Scientist: This site mixes small nonpolar patches with acidic and basic side chains, so a binder has to cover the former without leaving the latter buried and unpaired. The target is a SnoaL-like domain-containing protein from Alphaproteobacteria, and every mutation will be in a 65-residue minibinder.

Target sequence: MARRNPGDRRKDAPVNSAVRPRGVTVQLLEDIGAAFNRHDIDAIIGFFAEDGEFDNARGPEIFGRRHTGKAELRAFFGELMAALPDIQWHAIDNRVDGDKGYSQWHRQATLPDGTVQDWLGLDIFTFKDGLIAKKDTYFKIVE

Starting binder: SHRERELAKFYKIPEIRLKRLVESDEFKKMSPDEKELAYKVFYNNQEDFLAALKRRLDAEEARAQ

This is the structural model for those sequences.
């Protein structure tokens, strides 16, 4: 199936575009990653469903620590980017399969004590109606 | 000891992170309820970081025995 040109019918007929689900594509994963790398909290939250979940890789539960809903997500990502103002996720690969997305990345940040963090990681996304229902984060533990 | 030095380093980090949080543009525009959530995130993160550090130190000590 041929890829559509950017600037397609969405510019031409915006009337009900807000109710049409965005397709789950590699481009969607790239757009999400770009929003994270810009530290654009409003854009990041806009990709989530209203009750979307984020499971942080570190926490007290087998699934890490869960944040649910846009207020909790904003609080988490806002704190993260305030604490690590140079944090970046360098894309390694992005794949989609139905309503699932898989983003592999190399996370780099300078910790408050000057130590450089350098991690490999993976996000497994589950989408519903083109929005993130769950972002499930894993990383390689360096010990 | 190595454990004591690593824990001492840990306890300096939360002060810097909290200062960065409260001075950030995102935090300044938050409502009082949103600020409460951000403080909870901060404290939970410090708890999670400390637990992870203790696990790493325990593993290192076990391998050295």

Colleague: These structures and outcomes all come from structure prediction, with no binding measured. In the starting model, binder helix 1 lies against target E79, A82, A83, P112 and D113. Helix 2 meets target I41, D42 and R74, while helix 3 runs from target A71 and F76 across to R65 and R58.

Scientist: Taking that as the current lead, is complex formation favoured or disfavoured by R17K/V41Q?

Colleague: Strongly disfavoured, by prediction. In the lead, R17 on helix 1 forms a salt bridge with target E79, and V41 on helix 3 rests against target A75, F76 and E79. The variant has no reliable placement, so its contacts are unknown. Lysine keeps the charge but lacks arginine's branched hydrogen-bonding tip, and glutamine may be too polar for valine's place.

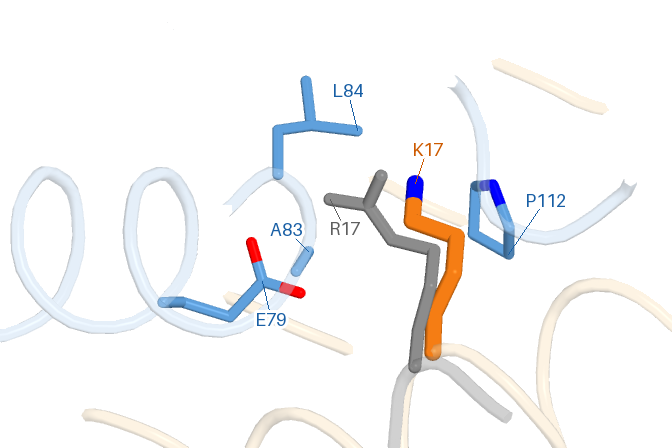
R17K laid onto the earlier pose near target E79, A83 and P112, with the old side chain gray, the new one orange and target residues blue. Here and below, any dashes link polar atoms that lie close in one sampled model; the discussion ignores those that don't recur across predictions.

Scientist: I need a binder at least as good as the current lead. Does F42L/N44H clear that bar?

Colleague: Yes, it is predicted to roughly match it, though the lead stays. On helix 3, leucine grazes target E79 just as F42 does. H44 keeps asparagine's contact with target R65 and adds a hydrogen bond, which brings no evident net benefit.

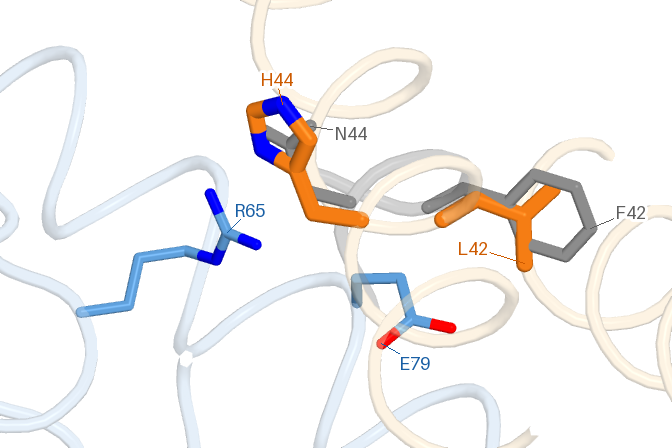
N44H and F42L with target R65 and E79.

Scientist: Comment on whether R20H/D48Y favours or disfavours binding.

Colleague: It heavily disfavours predicted binding. R20 on helix 1 covers target A82 and A83 and hydrogen-bonds to the A83 backbone, while D48 on helix 3 pairs with target R65. No dependable complex emerges for the variant. Histidine may not reproduce arginine's fit, and tyrosine cannot supply the negative charge.

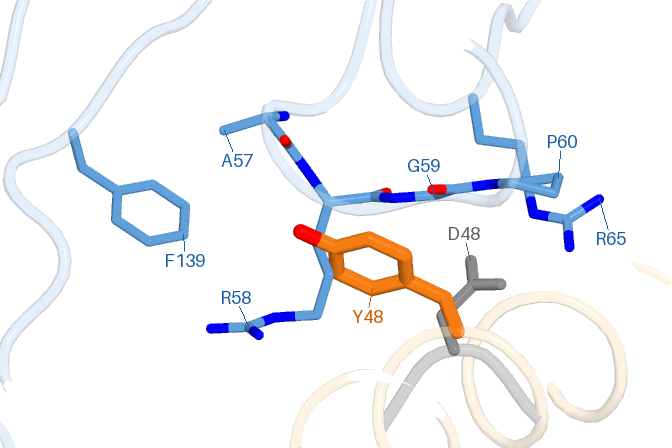
D48Y laid onto the earlier pose near target R58, G59 and R65.

Scientist: Is the complex favoured or disfavoured by R17H/R20Y/L21Y?

Colleague: Sharply disfavoured in the model. Along helix 1, H17 trades the salt bridge to target E79 for a hydrogen bond to the target A83 backbone, and Y20 loses arginine's contacts. Y21 spreads beyond target E79 to G78 and A82, but the binder moves. The wider aromatic contact apparently cannot make up for the lost arginines.

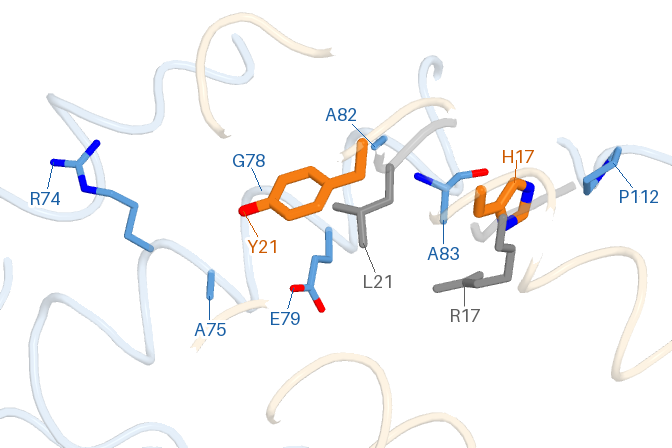
R17H and L21Y with target G78, E79, A82, A83 and P112.

Scientist: Does E26R/N44T/N45I at least match the current lead?

Colleague: No, it is predicted to fall far short. E26 on helix 2 pairs with target R74, whereas R26 pairs with target E79. T44 still touches target R65. I45 swaps a hydrogen bond to target E79 for packing against F76, E79 and L80. The binder repositions and helix 1 loses contacts, which may outweigh the new nonpolar packing.

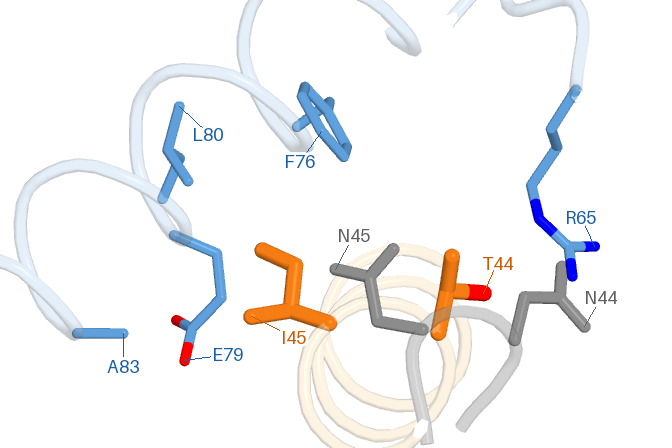
N45I and N44T with target R65, F76, E79 and L80.

Scientist: Comment on what L37I/A38S does to binding.

Colleague: It favours binding in the prediction and becomes the current lead. On helix 3, I37 touches target A71 and E72 as leucine does, and S38, like alanine, only brushes target A75. Binder V41 now reaches target H67, so the helix may sit a little differently, but the contacts do not really explain the gain.

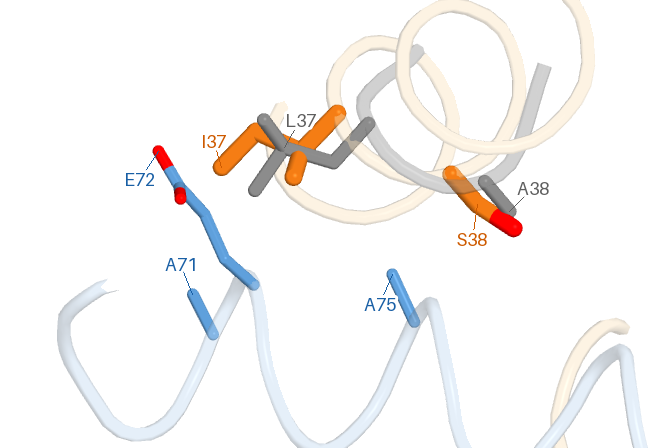
L37I and A38S with target A71, E72 and A75.

Scientist: Is complex formation favoured or disfavoured by R20W/Y39L/N44Q/D58A?

Colleague: The model disfavours it by a wide margin. W20 gives up arginine's hold on target A82 and A83, and binder I16, R17 and L21 lose contacts too. Q44 stays against target R65, while binder positions 39 and 58 have no lasting contact before or after. Despite new salt bridges elsewhere, loosening of helix 1 is the likely cost.

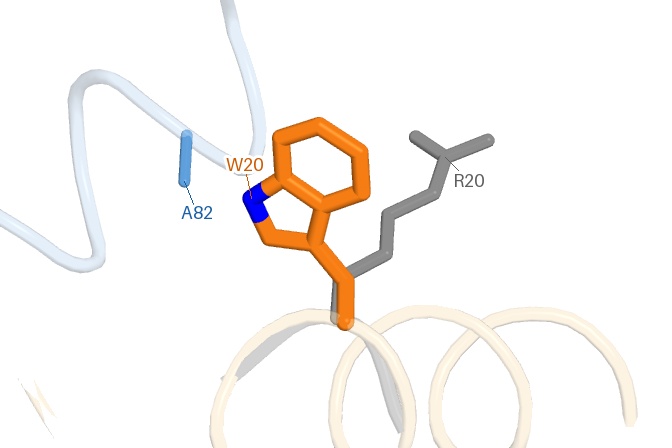
R20W near target A82, with the old binder laid onto the new pose.

Scientist: I need to equal the current lead or beat it. Does R17A/V41A/R55T manage that?

Colleague: No, its computed outcome is much worse. A17 loses the salt bridge to target E79 and only skims target A83 and P112. A41 keeps target A75 but no longer reaches H67 or F76. Binder position 55 stays disengaged. The two alanines probably leave too little side chain to fill the interface.

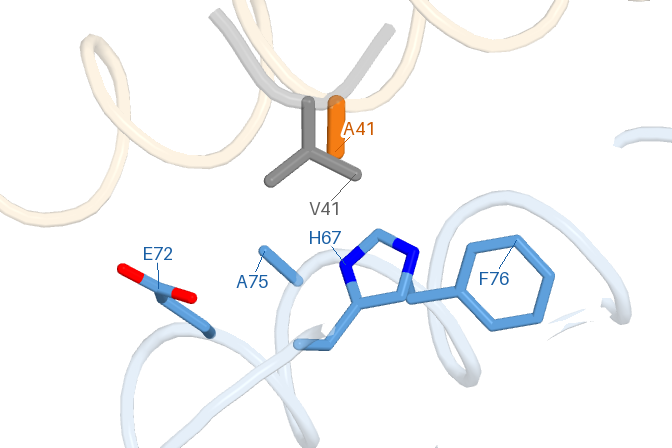
V41A with target H67, A75 and F76.

Scientist: Comment on the effect of R20Q/N44F on binding.

Colleague: It greatly disfavours predicted binding, leaving no trustworthy arrangement to inspect. Glutamine can donate hydrogen bonds, but it is shorter than R20 and uncharged, so it may fit less well over target A82 and A83. F44 may also crowd target R65. The two effects cannot be separated.

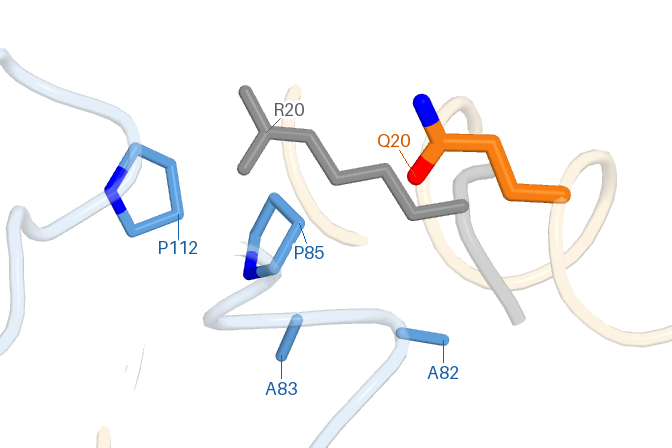
R20Q with target A82, A83, P85 and P112.

Scientist: Is the complex favoured or disfavoured by K9R/D25P/F49M/E60Q?

Colleague: Favoured, according to the prediction, and this becomes the current lead. R9 on helix 1 grazes target D113 as lysine does. On helix 3, M49 touches target R58 more lightly than phenylalanine, and Q60 just reaches target E143. P25 makes no sustained contact. Proline might steady the start of helix 2, and Q60 might ease charge repulsion, but the contacts give no clear explanation.

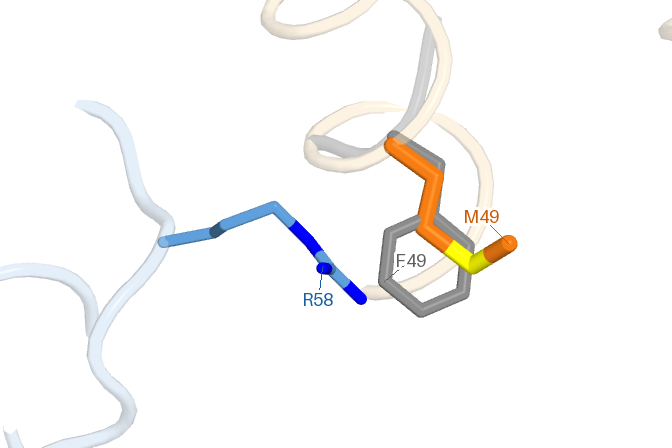
F49M with target R58.

Scientist: Does H2N/Y11K meet the standard of the current lead?

Colleague: Yes, it is modelled as about equal, and the lead is unchanged. Neither helix 1 position engages the target before or after. Elsewhere, binder K29 gains a salt bridge to target D42 and binder D48 loses contact with target R58, with little net effect.

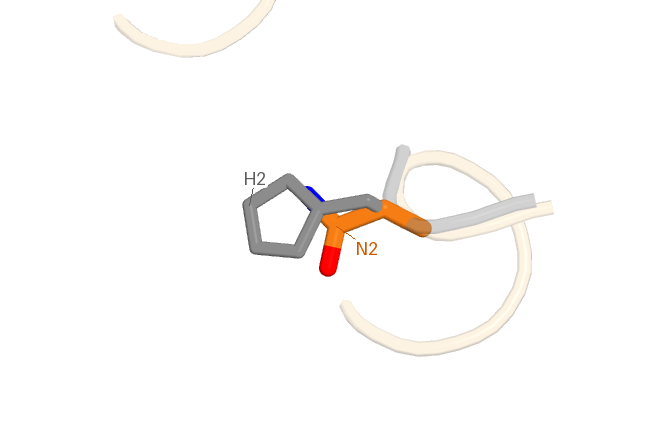
H2N, with no target residue close enough to be drawn.

Scientist: Comment on whether E15Q/R20W/A52E/Q60E helps or hinders binding.

Colleague: It hinders predicted binding severely. W20 lies against target A83 and P112 but lacks arginine's backbone hydrogen bond. On helix 3, E52 adds a salt bridge to alanine's contact with target R58, and E60 loses the faint touch on target E143. Binder position 15 stays clear. The new ion pair seems unable to offset the losses, most plausibly those at position 20.

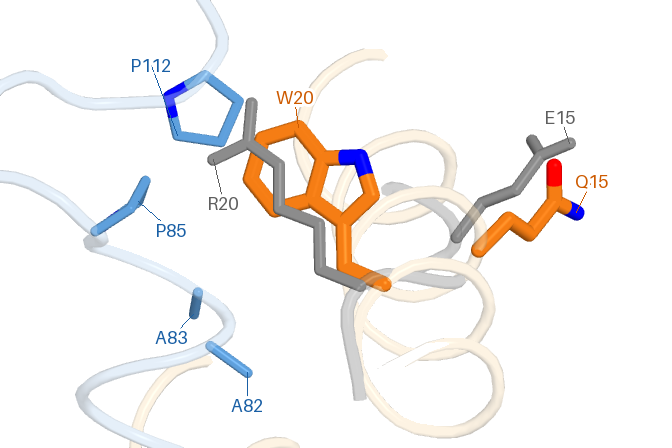
R20W and E15Q with target A82, A83, P85 and P112.

Scientist: Is complex formation favoured or disfavoured by I16Q/E26D/N45F/R56P?

Colleague: Strongly disfavoured in the calculation. Q16 loses isoleucine's contact with target P112, and the shorter D26 engages neither target I41 nor R74. F45 turns asparagine's light contacts into packing against target F76, E79, L80 and A83, but the binder shifts and its R20 loses the backbone hydrogen bond. P56 drops a slight contact with target V142 and may disrupt helix 3.

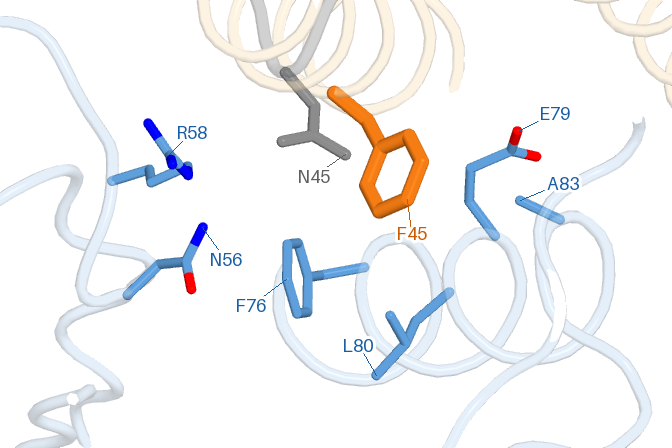
N45F with target F76, E79, L80 and A83.

Scientist: I need something no worse than the current lead. Does I13V/R17E/L21F/M30A qualify?

Colleague: No, it is predicted to be far worse, with no credible docking. In the lead, I13 rests on target P112, R17 and L21 meet target E79, and M30, in a loop, brushes target R74. E17 would replace attraction to target E79 with repulsion, a likely problem, although the other size changes could contribute.

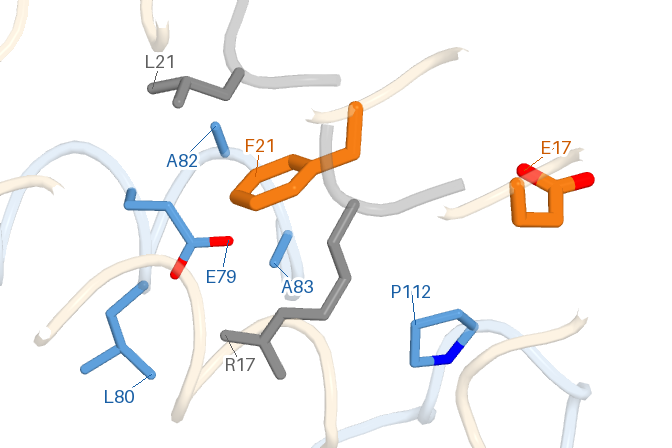
R17E and L21F laid onto the earlier pose near target E79, A82, A83 and P112.

Scientist: Comment on how R20I/S38M/D48R/A52E affects binding.

Colleague: It disfavours modelled binding substantially, and the placement is too uncertain to give contacts. Isoleucine cannot make R20's side-chain hydrogen bond, and M38 adds bulk near target A75. R48 would bring a positive charge to target R58 and R65, where aspartate complements them. E52 could pair with target R58, but that is evidently no rescue.

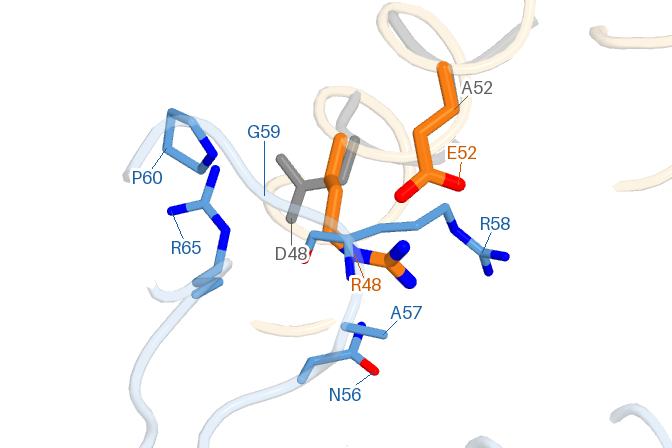
D48R and A52E laid onto the earlier pose near target R58, G59 and R65.

Scientist: Is the complex favoured or disfavoured by E26V/S38I?

Colleague: Heavily disfavoured, as the prediction has it, and the binder finds no convincing position. Valine might suit target I41 but cannot keep E26's salt bridge to target R74. I38 may be too large for the spot beside target A75, where both alanine and serine are accommodated.

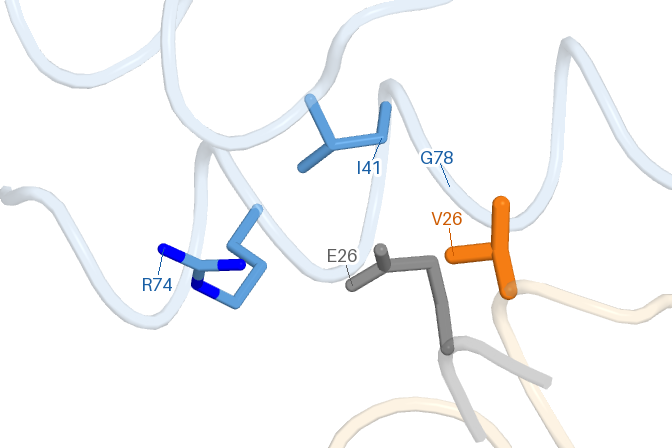
E26V with target I41, R74 and G78.

Scientist: Does P14K/K35R/N44A come up to the current lead?

Colleague: Yes, it is predicted to surpass it and takes over as lead. Binder positions 14 and 35 have no persistent contact either way, and A44 still touches target R65. Binder R9 gains a hydrogen bond to target T115, I13 reaches target D113, and R20 replaces R17 against target P112. Removing proline may regularise helix 1, and alanine suits helix 3, but no mutation is isolated.

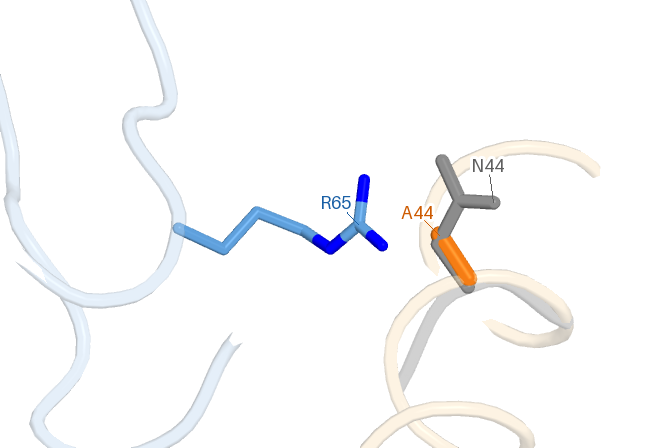
N44A with target R65.

Scientist: Which design is best overall?

Colleague: That one, which carries L37I/A38S, K9R/D25P/F49M/E60Q and P14K/K35R/N44A. Its modelled interface is confident, and it is predicted to be far better than the start.

Final binder: SHRERELARFYKIKEIRLKRLVESPEFKKMSPDEREISYKVFYANQEDMLAALKRRLDAQEARAQ

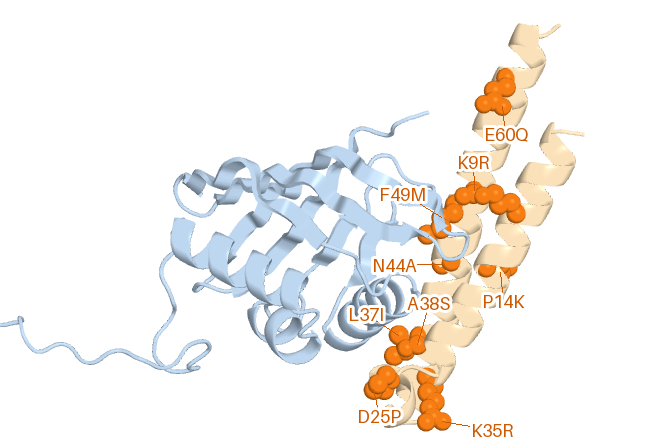
The whole final complex, with the target pale blue, the binder pale orange and side chains that differ from the start as orange spheres.

Scientist: So what does this target want from a binder?

Colleague: Mutations always come in groups here, so each preference is an inference. On helix 1, the predictions favour R17 pairing with target E79 and R20 lying over target A82 and A83 with its backbone hydrogen bond. Every design replacing either arginine fares much worse. Nonpolar I13 and I16 cover target P112, L21 meets target E79, and R9 reaches target D113 and T115.

They also favour acids facing the target's arginines: E26 for R74 and D48 for R65. On helix 3, they favour branched nonpolar side chains, with I37 against target A71 and E72, and V41 against target H67, A75 and F76. Binder position 44 accepts asparagine, histidine or alanine.

The predictions argue against reversing or removing the paired charges, shortening E26, shrinking V41 or making it polar, and adding bulk at binder position 38. Large nonpolar residues at binder position 45 gain local packing, but only in displaced complexes that fare much worse. The favoured designs keep the central arginines and acids and change what surrounds them.